# Side-chain replacements in a minibinder against a GreA/GreB domain protein

A helical surface that mixes small alanines and exposed hydrophobic groups with charged residues poses a chemical problem: a binder must cover the nonpolar patches without leaving polar groups buried and unpaired. Here that surface belongs to a transcription elongation factor GreA/GreB C-terminal domain-containing protein from Bdellovibrionales.

Target sequence: MDKNQVLQTLLAQLHEDFKILKQAALATYEDATHEETKPENKYDTRALEASYLAGAQAQRVSDTSELILFCQNLRIRPQEKVAVGALVTVETTGKKNYFFFLPKGGGITIQDGTEQIQVMTPSSPLGKALLGLSQGDTAEITMSGQKKVYEILAVI

Starting 65-residue minibinder: SIAEIIEVLEMMLRILERMLEDALRKVQENDSYDDLKEFPILLSIYAFVKYKYNIYMRKYREEQQ

Here is the predicted structure of the unmutated complex.
């Protein structure tokens, strides 16, 4: 698994997401500004819904643009400890998982060949547990009263 | 009064519409991240003020009965 290739795949997806967000914001603008005014009970709800939708779009644009900027300026270097910029392979219950540690974008997934890579933030519960660890270390996290143990197979 | 509130909201809408049109032009002309951050913020504010305007216009019309 090539960290530079993973980064380029993520950047391509983020740029596509940004393009989609632009079109979504333009569509919300058209709905909010070209609707005919009617004195009906339901038009109050539509304007409020447009406000909430635009607000969510604003937050998503902000998060996506910040992540794009971070990724564009990220220097690919070998890393031995789990930290922002690291690509981490873990194993739990016999299954491998791949995490790319980034400051934002938790939950974003990308495909690198046959493998799915998930963006992990240091602020997430699992991210906190893995942060600073190295190959061969284990981390334990409790979710819904159940303990899960993750073994770090690689950090690059 | 309701009429005075409506006048303020109309003034706010005129200002927001000019700002939103300027932001829209920038978004259509560029792929600037900063410009696209500004546009949905302004749109959210505009839509909320429009929502309030619609409420007070309904109250005003009901008073005219």
């Amino acid at each position: 698994m090539d960290k530079n290739q993973v980064l380029q795949t993520l950047l391509a997806q983020l740029h596509e997401d940004f393009k989609i967000l632009k079109q979504a914001a333009l569509a919300t603008y058209e709905d909010a500004t070209h609707e005919e005014t009617k004195p009906e009970n339901k038009y109050d709800t539509r304007a409020l819904e447009a406000s909430y939708l635009a607000g969510a779009q604003a937050q998503r644009v902000s998060d996506t643009s910040e992540l794009i900027l971070f990724c564009q300026n990220l220097r690919i270097r070998p890393q031995e400890k789990v930290a922002v910029g690291a690509l981490v392979t873990v194993e739990t219950t016999g299954k491998k998982n791949y995490f790319f540690f980034l400051p934002k974008g938790g939950g974003i997934t990308i495909q690198d060949g046959t493998e799915q890579i998930q963006v992990m933030t240091p602020s997430s519960p699992l991210g906190k547990a893995l942060l600073g660890l190295s190959q061969g270390d284990t981390a334990e996290i409790t979710m819904s009263g159940q303990k899960k143990v993750y073994e770090i197979l690689a950090v690059i | 009064s309701i009429a005075e509130i409506i006048e303020v909201l109309e003034m706010m809408l005129r200002i927001l519409e000019r700002m939103l049109e300027d932001a829209l032009r920038k978004v259509q002309e560029n792929d600037s991240y900063d410009d696209l951050k500004e546009f949905p913020i302004l749109l959210s504010i505009y839509a909320f003020v429009k929502y309030k305007y619609n409420i007070y216009m309904r109250k005003y019309r009901e008073e005219q009965q």

Every structure and every effect on binding comes from a computational model's assessment of the interface, not from measurement. Each design is made from the template, the best design so far. Target residues are marked as such, and all others are the binder's.

## Y to F at position 33, F to I at 39, L to E at 43

Consider these replacements, which are predicted to worsen binding. In the template, Y33 meets target H15, F18 and I68, while F39 and L43 share target Y29. The design has no reliable placement, but a carboxylate in the largely nonpolar surroundings of position 43 is plausibly costly.

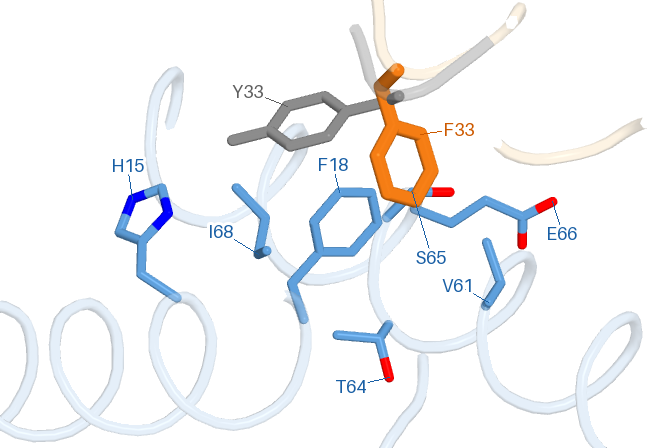
Y to F at position 33, overlaid on the template pose near target H15, F18 and I68, with the old side chain gray, the new orange and the target's residues blue. Only one of the repeated predictions is pictured each time, with dashes for its possible hydrogen bonds; the text follows the consensus of the predictions, so the two can differ.

## V to A at position 27, F to L at 48, Y to F at 51

Built from the template, this design is predicted to be a much weaker binder. V27 originally rests on target K22, and F48 and Y51 on target L48. Trimming side chains at both sites may weaken packing, although the new arrangement is too uncertain to tell.

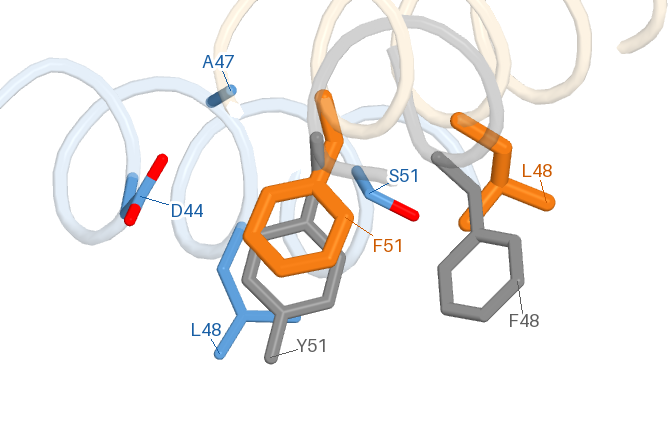
Y to F at position 51 and F to L at 48, near target D44, A47 and L48.

## K to Y at position 37, Y to R at 46

For this binder, predicted association is strongly disfavored relative to the template. There, K37 touches target V61 and Y46 touches target T33. No dependable complex emerges, and these contacts do not explain the loss.

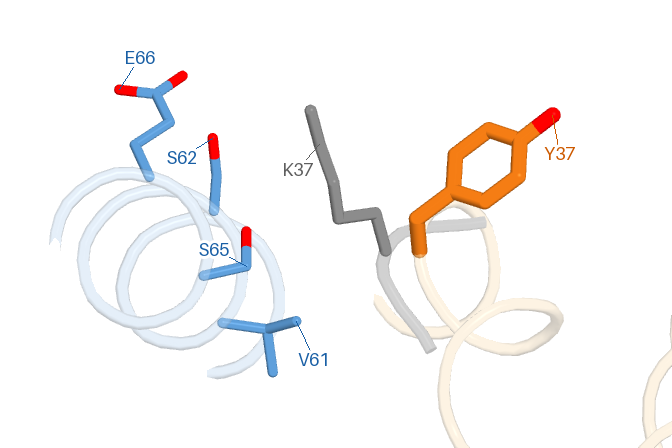
K to Y at position 37, overlaid on the template pose near target V61 and S62.

## Y to M at position 33, F to Y at 39, A to N at 47

Carrying these replacements, the modelled complex appears far less stable, with no settled geometry. The template's F39 covers target A25, L26 and Y29, and its A47 sits against target A50 and S51. Added polar groups may be hard to bury at either site.

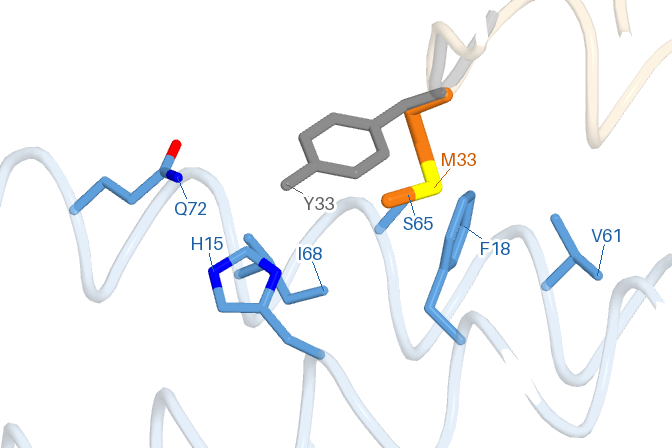
Y to M at position 33, overlaid on the template pose near target H15, F18 and I68.

## L to Y at position 36, L to I at 43, R to N at 58

Should these replacements be adopted, the target is expected to be held much more weakly. Tyrosine may crowd the space L36 fills among target F18, K22 and V61, and asparagine may not reach the target E40 backbone that R58 hydrogen-bonds. Without a credible placement, both explanations are tentative.

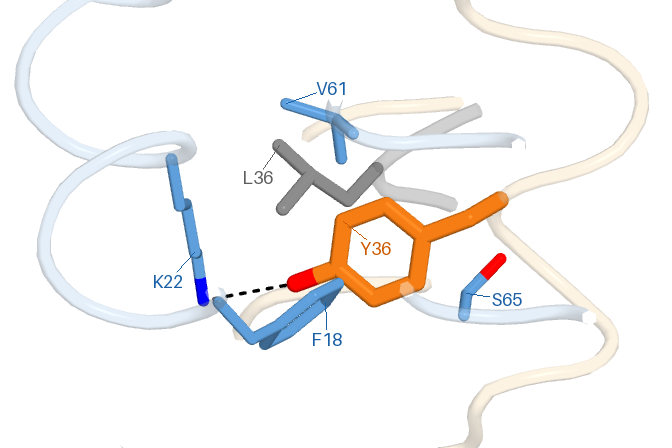
L to Y at position 36, near target F18, K22 and V61.

## L to R at position 24, K to S at 37, Y to W at 51

Consider this combination, which sharply worsens predicted binding and leaves the docking uncertain. It puts a charge where L24 meets target Y29, shortens the side chain beside target V61, and enlarges the ring against target D44, A47 and L48. Any of these could contribute.

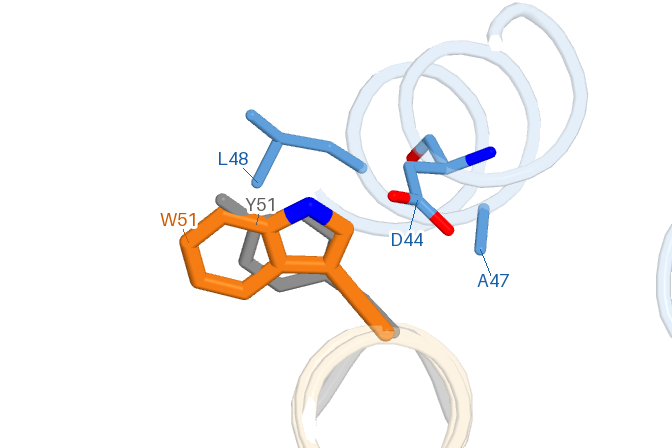
Y to W at position 51, overlaid on the template pose near target D44, A47 and L48.

## P to W at position 40, Y to F at 46

This design is predicted to be the stronger binder by a large margin, and it becomes the template. P40 reaches only target Q57 and A58, whereas W40 also spans target A24, A25, T28 and A54. F46 keeps the contact with target T33, and N30 gains a backbone hydrogen bond to target K22. Filling the alanine-lined space and removing a proline from the binder's second helix probably both help, although neither replacement is tested alone.

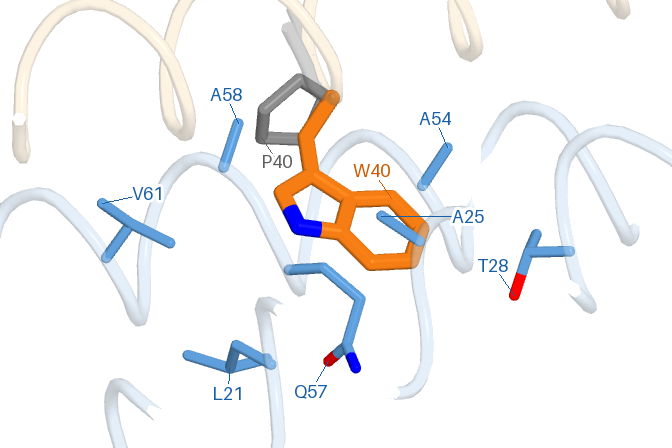
P to W at position 40, near target A25, T28, A54, Q57 and A58.

## L to F at position 43, A to M at 47

With this pair, predicted association is on par with the template, which is retained. F43 adds target A32 to its contacts and M47 adds target A47, while N30 loses its hydrogen bond. Larger nonpolar groups seem to fit here without net benefit.

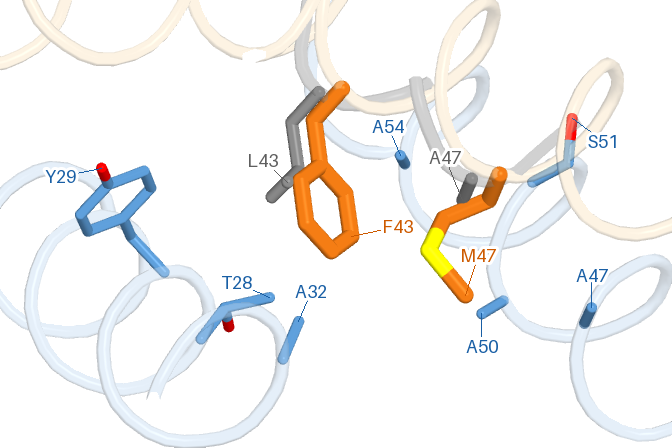
L to F at position 43 and A to M at 47, near target T28, A32, A50 and S51.

## K to A at position 37, F to T at 39, L to F at 43

With these replacements, the computed complex appears less stable than the template's. F39 lies against target A25 and Y29, but T39 only grazes target A25. A37 gives up target S62, and the backbone hydrogen bonds from V27 and N30 to target K22 disappear. F43 reaches target Y29, apparently without compensating.

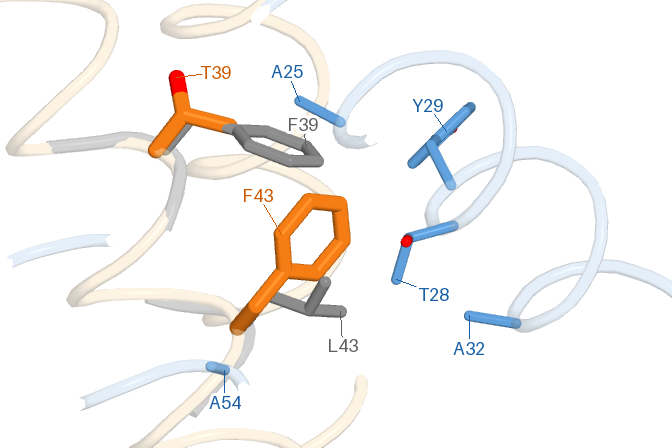
L to F at position 43 and F to T at 39, near target A25, T28 and Y29.

## Y to A at position 33, W to L at 40, N to L at 54

With these replacements adopted, the target is predicted to be held more tightly, and the design becomes the template. L40 keeps target A25, A54, Q57 and A58, while A33 keeps only target F18. L54 settles against target Y43 and D44, where N54 made only glancing contact. L43 also regains target Y29, and K50 hydrogen-bonds to the target A32 backbone. These gains may outweigh the contacts lost with the large rings.

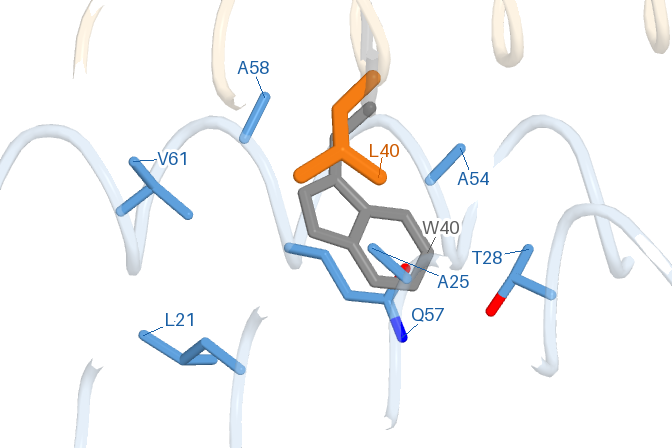
W to L at position 40, near target A25, A54, Q57 and A58.

## A to S at position 33, F to H at 39, K to I at 50

Consider these replacements, which are expected to worsen binding greatly. No trustworthy placement results. Serine and histidine are more polar than the residues covering target F18, A25 and Y29, and an isoleucine side chain cannot hydrogen-bond to target A32, so each may contribute.

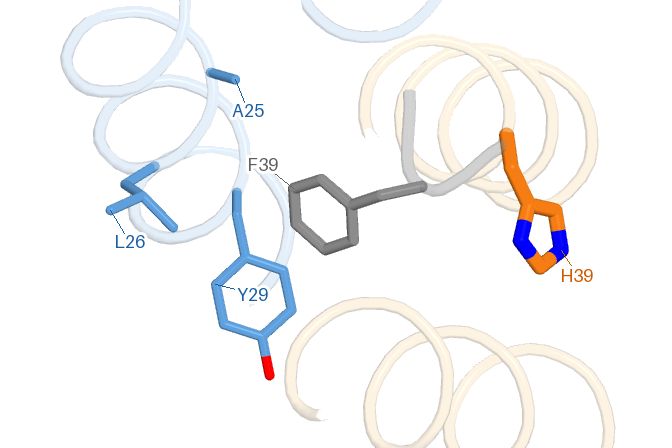
F to H at position 39, overlaid on the template pose near target A25, L26 and Y29.

## K to Y at position 37, R to K at 58

This design is predicted to bind neither more strongly nor more weakly, so the template stays. Y37 keeps target S62 and adds target A58. K58 loses the arginine's hydrogen bond to target N41 and salt bridge to target D44. The effects may be small or may cancel.

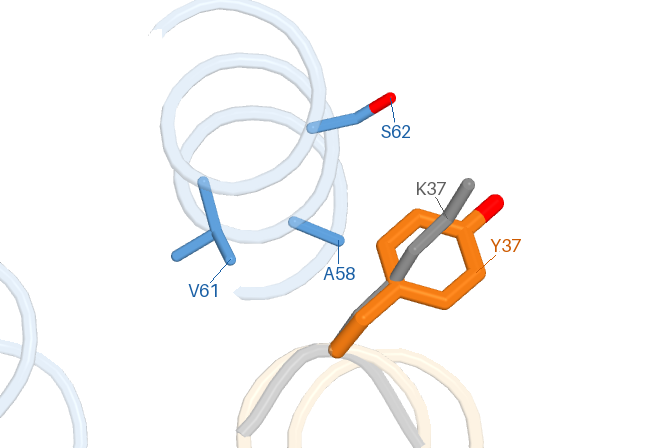
K to Y at position 37, near target A58, V61 and S62.

## L to F at position 43, S to L at 44

For this pair, modelled association is heavily disfavored. S44 hydrogen-bonds to both the side chain and backbone of target S51, whereas L44 merely brushes that region. F43 broadens its contacts, but K50 loses its bond to target A32. Because F43 is tolerated in an earlier combination, losing the small, polar serine is the likelier cause.

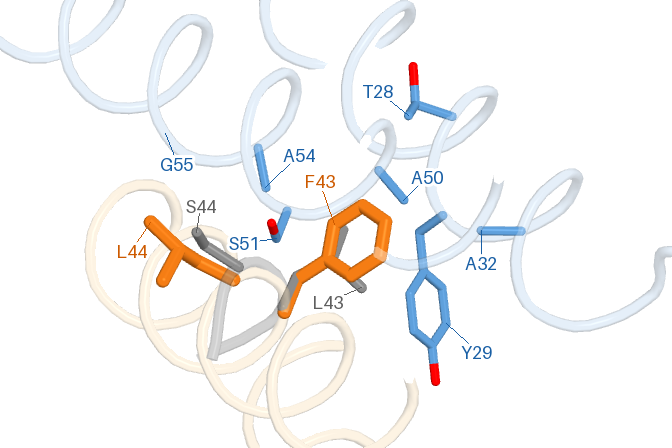
L to F at position 43 and S to L at 44, near target Y29, S51 and A54.

## F to E at position 39, I to V at 41, A to E at 47

Carrying these replacements, the predicted complex appears much less stable and is poorly defined. I41 scarcely reaches target A58 in the template. The more probable cost is placing carboxylates where F39 covers target A25 and Y29 and where A47 meets target A50 and S51.

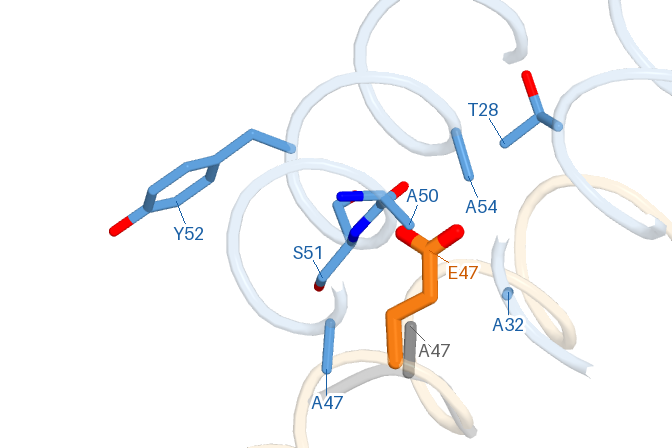
A to E at position 47, overlaid on the template pose near target A50 and S51.

## F to Y at position 48, K to M at 50, R to K at 58

Should these be adopted, the target is predicted to be held far more weakly. The new contacts cannot be read reliably. Tyrosine adds a hydroxyl beside target L48, methionine lacks the amine to bond with the target A32 backbone, and lysine offers target N41 and D44 fewer hydrogen-bond donors.

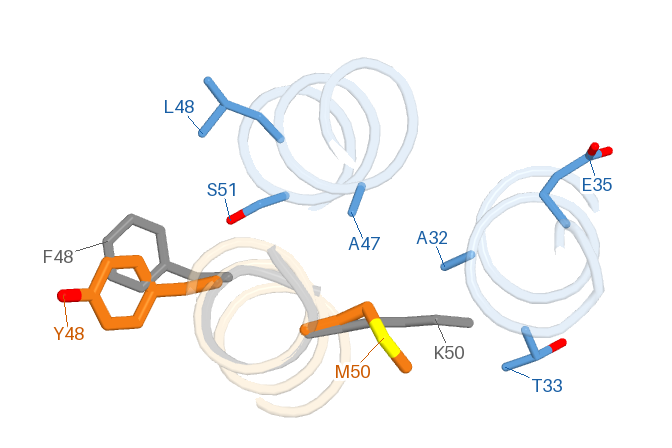
F to Y at position 48 and K to M at 50, overlaid on the template pose near target A32 and L48.

## Q to R at position 28, R to K at 58

Consider this pair, which leaves predicted binding about the same and is not carried forward. Neither residue at position 28 steadily engages the target. K58 keeps the hydrogen bond to target N41 but loses the salt bridge to target D44, which I55 now touches. That bridge seems dispensable.

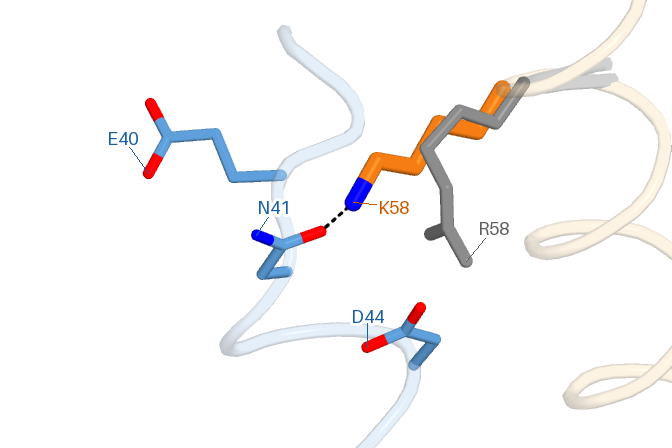
R to K at position 58, near target E40, N41 and D44.

## F to Y at position 48, R to K at 58

This design is computed to be neither stronger nor weaker, and the template is kept. Y48 still rests on target L48, while K58 only skims target E40 and N41. The much poorer design that shares this pair differs only by K to M at position 50. That isolates the methionine as damaging in this background, plausibly through the lost backbone hydrogen bond.

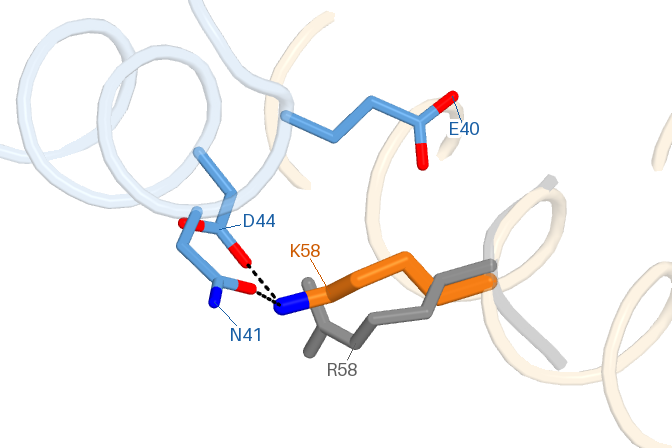
R to K at position 58, beside target E40, N41 and D44.

## L to V at position 36, L to V at 40, Y to H at 51

For this binder, predicted association is strongly disfavored. V36 keeps its partners, and H51 adds a hydrogen bond to the target D44 backbone. However, V40 loses target A25 and A54, S44 loses a bond to target S51, and F48 leaves target L48. Valine may be too short at position 40, and it also suits helices less well than leucine.

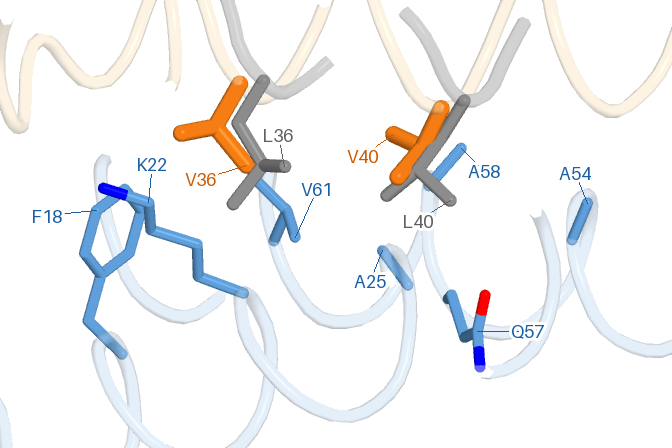
L to V at positions 40 and 36, near target F18, A25, A54 and V61.

## F to R at position 46, R to K at 58

With this pair, the modelled complex appears as stable as the template, which stands. R46 trades contact with target T33 for a salt bridge to target E36. This may offset K58's disengagement and the reduced packing of L20, L40 and L43.

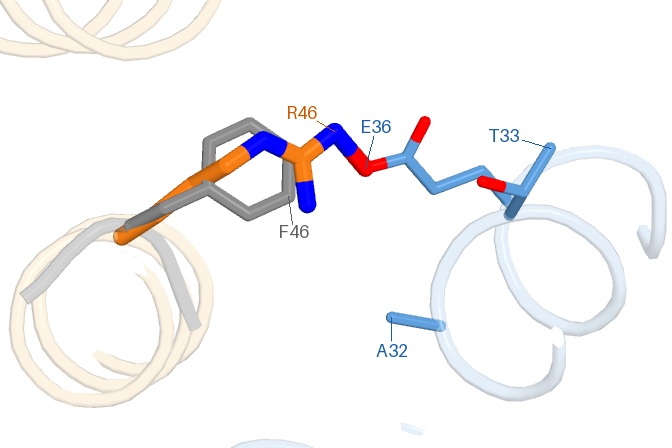
F to R at position 46, near target A32, T33 and E36.

## The resulting design and the target's preferences

The best design carries Y to A at position 33, P to L at 40, Y to F at 46 and N to L at 54. It is predicted to bind far better than the start, with a confidently modelled interface.

Final sequence: SIAEIIEVLEMMLRILERMLEDALRKVQENDSADDLKEFLILLSIFAFVKYKYLIYMRKYREEQQ

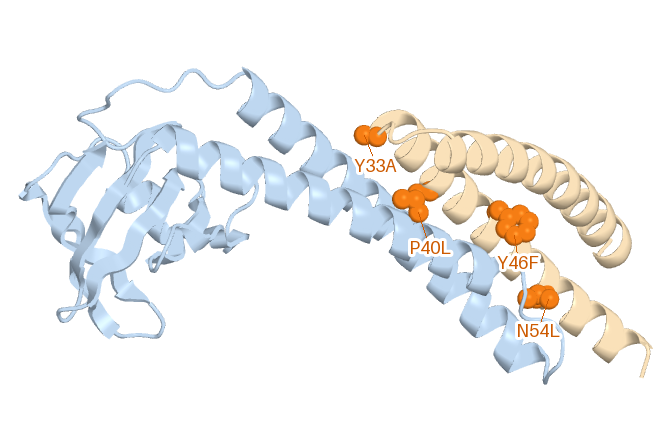
The final complex, with the target pale blue, the binder pale orange and side chains that differ from the start as orange spheres.

The predictions favor a nonpolar face on the binder's second helix. L36 covers target F18 and V61, F39 and L43 meet target Y29, and F48, Y51 and L54 cover the patch formed by target Y43, D44 and L48. Position 40 appears to want a hydrophobic side chain long enough to reach target A25 and A54, such as leucine or tryptophan. The favored polar anchors are S44, bonded to target S51, and K50, bonded to the target A32 backbone.

Alanine suffices at position 33, and positions 37, 46 and 58 accept alternatives in some combinations. The predictions disfavor designs that replace F39 or Y51, shorten position 40 to proline or valine, put glutamate at 43 or 47, or make 44 or 50 nonpolar. Because the replacements come in groups, most of these single-position preferences remain inferences.